Q: The target is a DUF6950 domain-containing protein from Methylocella silvestris: MTLEDYLRAAAARPFRWGECDCCLFVADWIKAVHGFDVANGWRGAYSDERGARRALVMSGGLVRLMSLRMQAHGLAPTDTPRPGDIGVVEATAGATAAIRGGRGWICKTPEGIGASPFRVIGAWSI

The starting nanobody, numbered sequentially along its chain, is: QVQLQESGGGLVQPGGSLRLSCAASGTDISYYTIGWYRQAPGKERELVASIFENDITAYAESVEGRFTISRDNVKNTLYLQMNSLKPEDTAMYYCRDINGTSWGQGTQVTVSS

A: All structures and effects here come from computational prediction, not measurement.

Q: Is the Y31D+D97Y variant of the nanobody predicted to be a stronger binder?

A: No, it is predicted to be weaker. In the starting binder, Y31 in CDR1 hydrogen-bonds to target R103 and lies against R103 and P117, while D97 in CDR3 hydrogen-bonds to target S116. The variant has no reliable pose, so its contacts cannot show which mutation is responsible. The starting sequence remains the template.

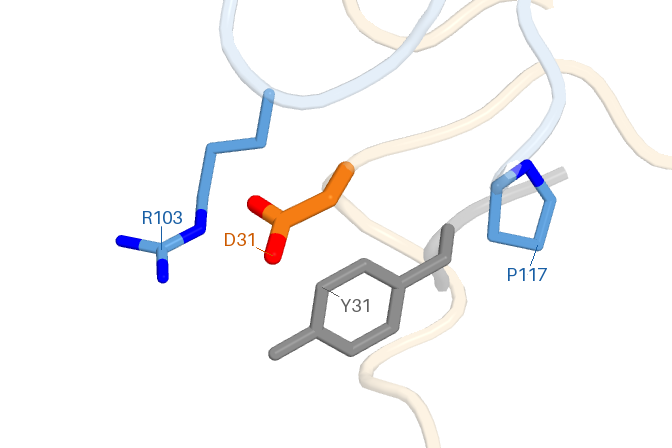
Y31D near target R103 and P117, with the old side chain gray, the new one orange and target residues blue. Here and below, any dashes link polar atoms that lie close in one sampled model; some don't hold up in repeat predictions, and the text doesn't count them.

Q: Identify the predicted impact of Y31D+N99Y on binding strength.

A: Predicted strength increases, and this becomes the template. Binder D31 forms a salt bridge with target R103, pairing opposite charges. In CDR3, Y99 gives up asparagine's hydrogen bond to target S116, keeps the one to the G114 backbone and adds one to the C107 backbone. It also rests against G114, S116 and F118.

Elsewhere, the binder's CDR2 gains contacts with target L7, R8 and G101, while its framework Y37 lets go of target E111. Either mutation could drive the gain, but since Y31D is tolerated here, D97Y looks the likelier problem in the first step.

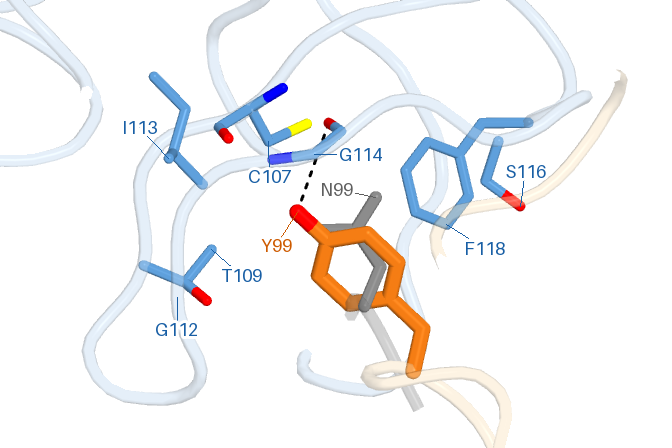
N99Y among target C107, G114, S116 and F118.

Q: Is F52Y+D55T expected to strengthen the binder's hold on the target?

A: No, predicted binding gets much weaker, and the template stays. In CDR2, F52 sits against target I106, I113 and G114, whereas D55 only grazes target R8. An added hydroxyl may suit that greasy patch poorly, but without a dependable pose this is conjecture.

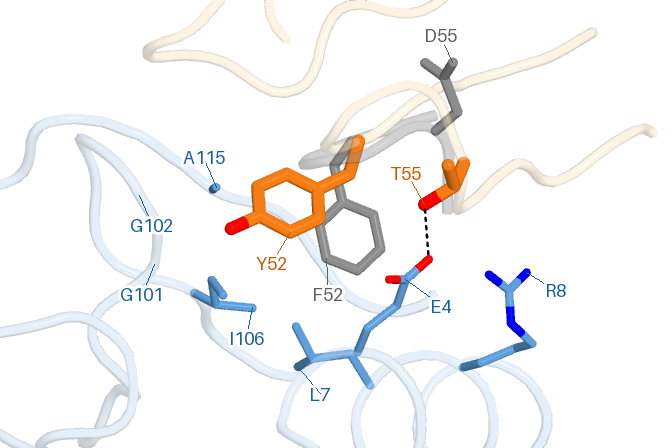
F52Y+D55T with target residues including R8 and I106.

Q: Is predicted binding lower or higher after S30A+Y99F?

A: Much lower, so neither is kept. Binder F99 still lies against the target from C107 to F118, but the hydrogen bonds Y99 makes to the C107 and G114 backbone are gone. In CDR1, A30 gains a backbone hydrogen bond to target R103, which S30 only brushes. The binder's CDR2 also loses its links to target G101 and R8. Tyrosine's hydroxyl plausibly matters, though S30A may share the blame.

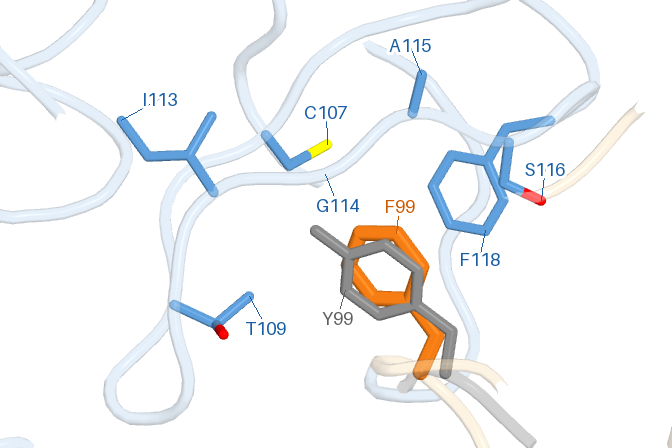
Y99F beside target C107, T109, G114 and F118.

Q: Does I98H+Y99E make a stronger binder in the predictions?

A: No, a far weaker one, and the template stands. Binder I98 in CDR3 normally rests on target G112, with Y99 covering G114, S116 and F118. The variant cannot be placed with confidence. Putting a polar ring and a charge on this largely nonpolar surface may be costly.

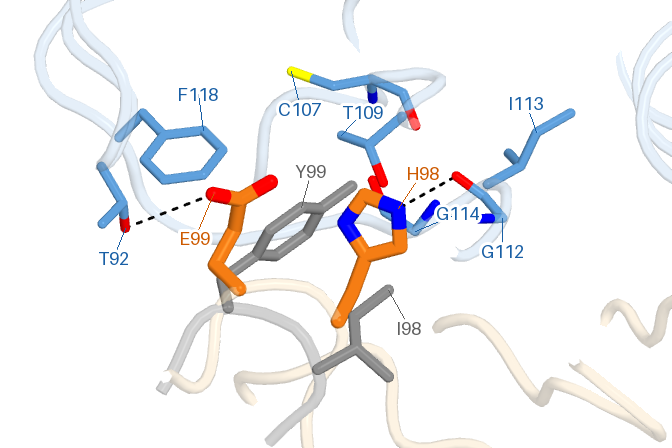
I98H+Y99E near target C107, G112, G114 and F118.

Q: What is the computed impact of Y32I+N54A?

A: Predicted binding strength increases, and both enter the template. In CDR1, Y32 lies against target P117, while I32 only skims A115 and P117. In CDR2, A54 keeps the hydrogen bond to target R8 that N54 makes through its backbone, so that bond needs no asparagine side chain. Binder E53 gains contact with target I106, but these small shifts do not clearly explain the improvement.

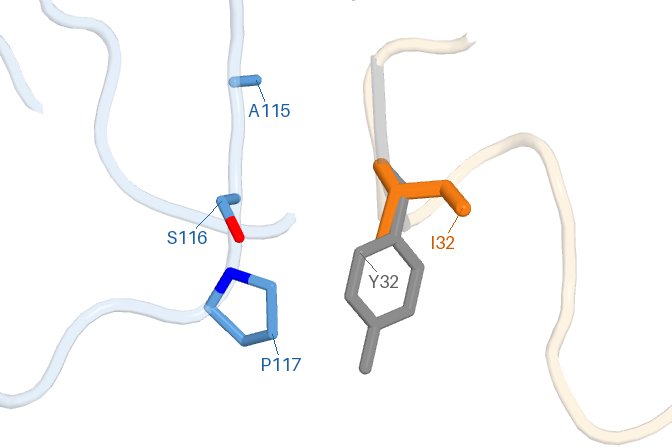
Y32I beside target A115, S116 and P117.

Q: Does S30W+I98N strengthen the modelled binding?

A: No, it gets much weaker, and both are dropped. In this template, binder S30 touches and hydrogen-bonds to target R103, and I98 lies on target G112. No trustworthy pose emerges. Tryptophan might crowd the arginine, and asparagine offers less nonpolar surface than isoleucine.

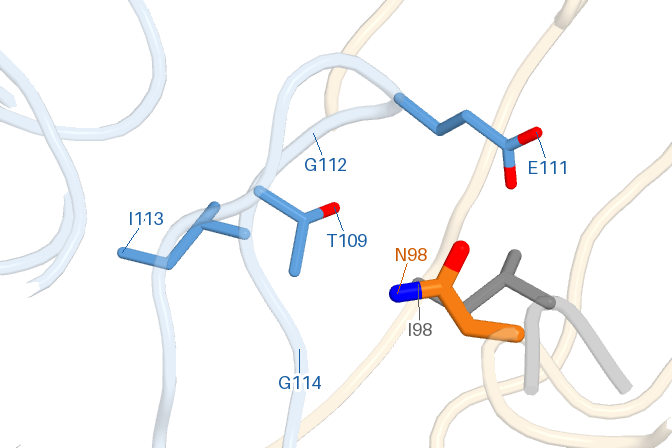
I98N near target E111, G112 and I113.

Q: After D31E+S50F, is binding predicted to be lower or higher?

A: Far lower, leaving the template unchanged. Binder E31 preserves the salt bridge to target R103, and F50 in CDR2 presses on target I113, which serine hardly reaches. Other binder residues gain contacts with target E4, L7 and I113, yet A54 loses its bond to target R8. The bulky ring may displace CDR2, or the longer acid may fit less well. More contact evidently need not mean a better fit.

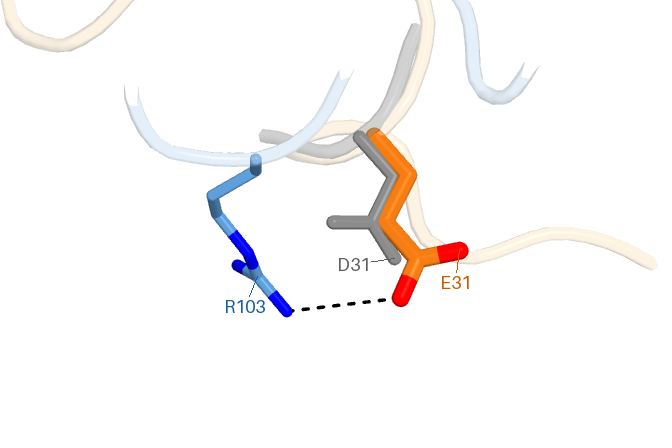
D31E with target R103.

Q: Is the A58V+I98H variant expected to bind more strongly?

A: No, much more weakly, so the template holds. In CDR2, A58 grazes target A11, and V58 adds only a light touch on I113. Binder H98 contacts target E111 in place of G112, while Y99 picks up target A115. Histidine at 98 has now appeared in two poor variants, which casts suspicion on it without isolating it.

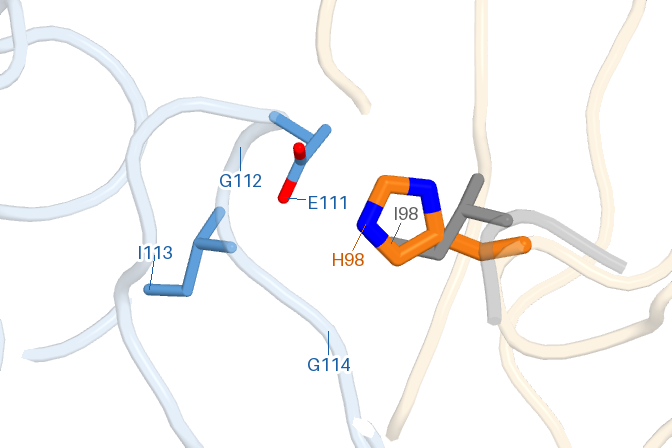
I98H beside target E111 and G112.

Q: Identify the predicted effect of S30Y+F52G on binding strength.

A: It decreases sharply, and neither is carried forward. Glycine removes the binder's ring from target I113 and G114, and tyrosine replaces the small serine bonded to target R103. A cavity at one site and crowding at the other are plausible, but the pose is too uncertain to tell.

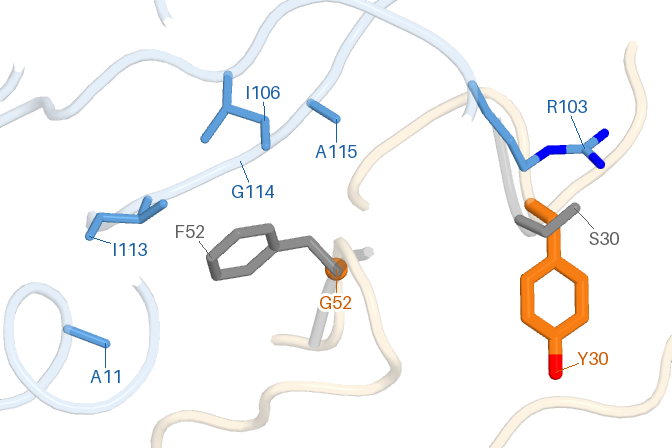
S30Y+F52G with target residues including R103, I113 and G114.

Q: Is E53L+Y99P predicted to tighten the binder's grip?

A: No, predicted binding gets much weaker, and the template is retained. Binder E53 in CDR2 touches target G101 and I106 and hydrogen-bonds to the G102 backbone, whereas L53 merely brushes E4 and L7. Binder P99 reaches target T109 and F118 and bonds through its backbone to T92, but loses G114 and S116.

Binder T33 and Y37 gain hydrogen bonds, while those from S30 to target R103 and A54 to target R8 disappear. Both mutations remove a polar group, which may unsettle the wider interface.

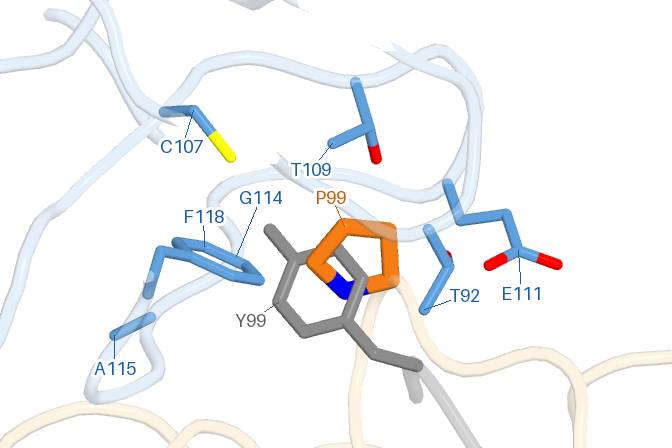
Y99P among target T92, T109, G114 and F118.

Q: Is the computed binding lower or higher with I32Y+A58V?

A: Higher, and this is the new template. The restored binder Y32 lies against target P117 again, a common pairing of an aromatic ring with proline. Binder V58 lightly touches target A11 and I113. Tyrosine offers the clearer explanation, though the two are not separated. The result also suggests that N54A helped in its earlier pairing, and that I98H did the harm alongside A58V.

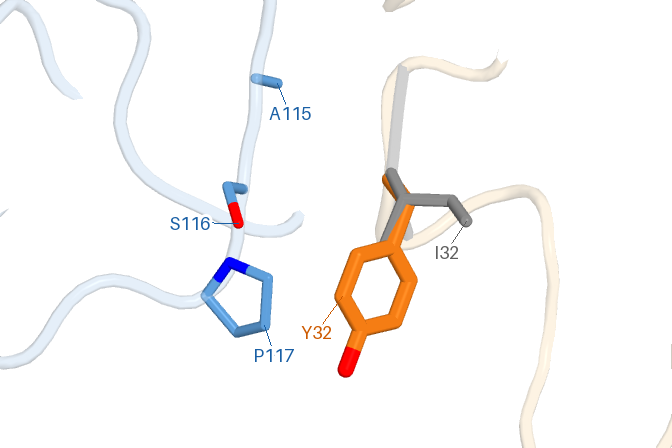
I32Y next to target A115, S116 and P117.

Q: Is Y32I+I98L a stronger binder by prediction?

A: No, it is weaker, and the template stays. Binder I32 again trades firm contact with target P117 for glancing ones along A115 to P117. Binder L98 keeps target G112 and adds E111. The loss fits a preference for tyrosine at 32, although leucine's different branching could contribute.

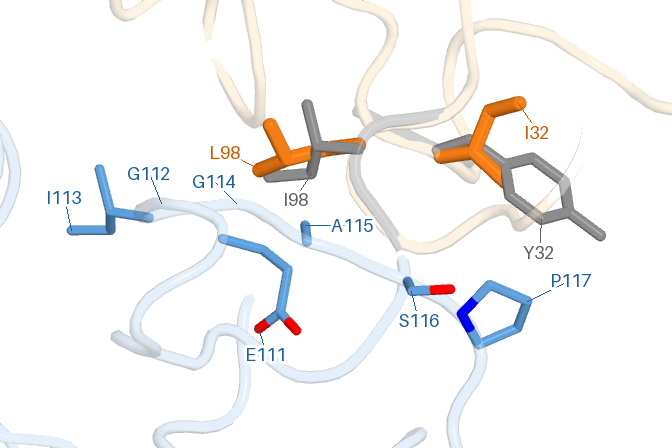
Y32I+I98L near target E111, G112 and P117.

Q: What impact is A54G+Y99V predicted to have?

A: Binding strength is expected to fall steeply, so both are discarded. Binder G54 has no stable contact, losing the bond to target R8, perhaps because glycine loosens the loop. Binder V99 touches target T109, G114 and F118 but lacks the hydrogen bonds to T92, C107 and G114 that Y99 makes in this template. Binder D28 and S30 also lose their salt bridge and hydrogen bond to target R103, and new backbone contacts by binder Y37 and E53 apparently do not compensate.

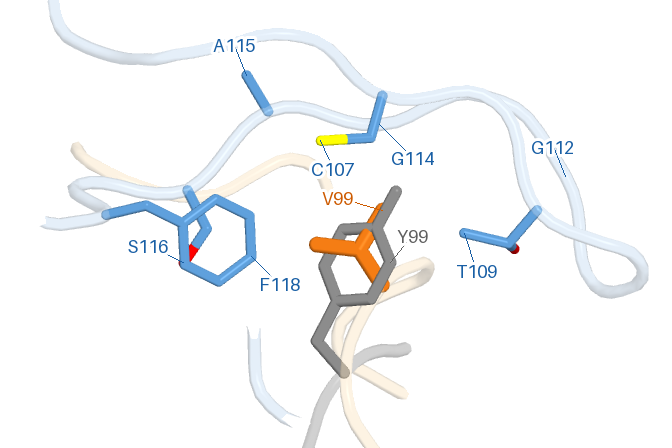
Y99V near target C107, T109, G114 and F118.

Q: Does E53D+Y99S strengthen the predicted hold on the target?

A: No, it weakens it greatly, and the template is unchanged. No credible pose is found. Binder D53 keeps the charge but may be too short to reach the target G102 backbone. Binder S99 keeps a hydroxyl without the ring that extends it and covers target G114, S116 and F118.

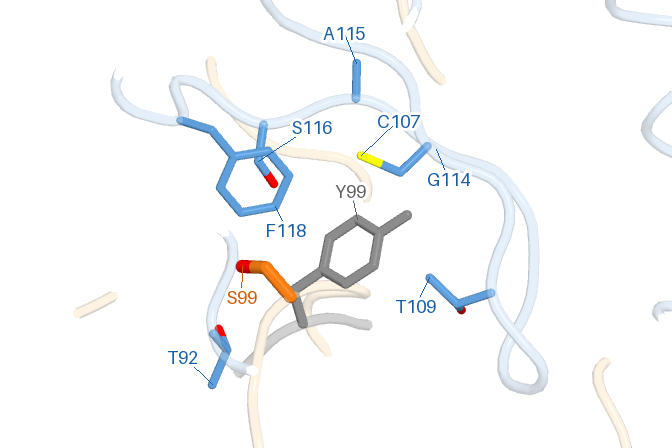
Y99S among target C107, G114, S116 and F118.

Q: Is binding expected to be lower or higher after D31Q+I56E?

A: Much lower, so neither is adopted. Glutamine removes the binder's charge at 31, opposite target R103. In CDR2, I56 rests against L7 and R8 on a target helix, and glutamate there would bring a charge near both the leucine and target E4. With no reliable pose, these remain inferences.

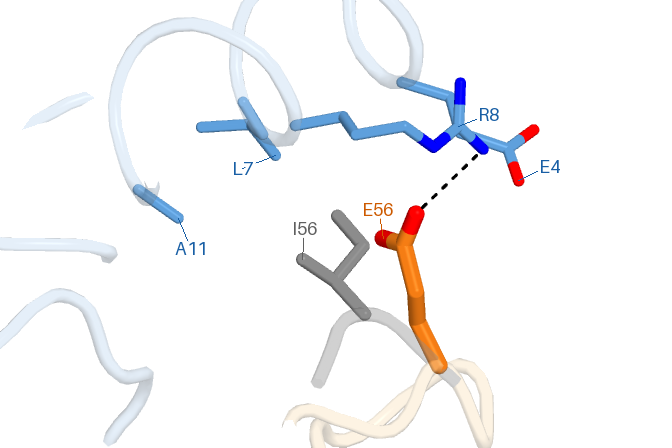
I56E near target E4, L7, R8 and A11.

Q: Which design comes out best, and what does this target want from a binder?

A: The last template, carrying Y31D+N54A+A58V+N99Y, has a confidently modelled interface and is predicted to bind far better than the start: QVQLQESGGGLVQPGGSLRLSCAASGTDISDYTIGWYRQAPGKERELVASIFEADITVYAESVEGRFTISRDNVKNTLYLQMNSLKPEDTAMYYCRDIYGTSWGQGTQVTVSS

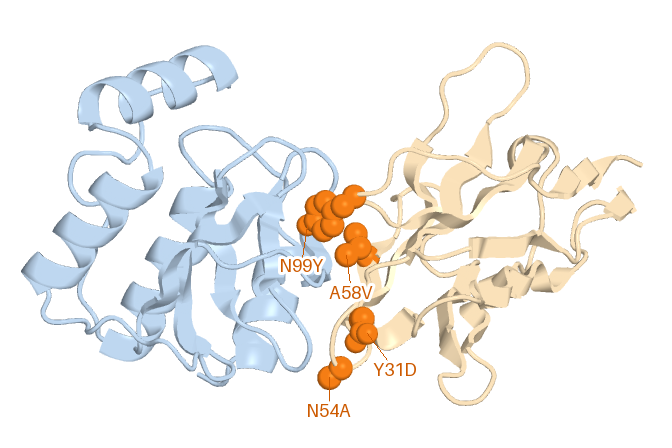
The final complex, with the target pale blue, the binder pale orange and side chains that differ from the start as orange spheres.

A: The predictions favor a binder that lies along the target's strand from G112 to S116. Binder T33 pairs with the A115 backbone, F52 and I98 supply nonpolar contact, and Y32 meets P117 just beyond. Tyrosine is preferred at binder position 99, probably because it combines a broad ring with hydrogen bonding.

Around target R103, they favor acidic and small polar side chains: binder D28, S30 and D31. In CDR2, they favor a long acid at 53 reaching the target G102 backbone, alanine at 54 with its backbone bonded to target R8, and nonpolar I56 against the helix. V58 is only peripheral.

They disfavor bulky rings at binder positions 30, 50 and 97, polar residues at 98, and replacing F52 or Y99. Because every step changes two residues, these preferences are patterns across variants, and none is an isolated effect.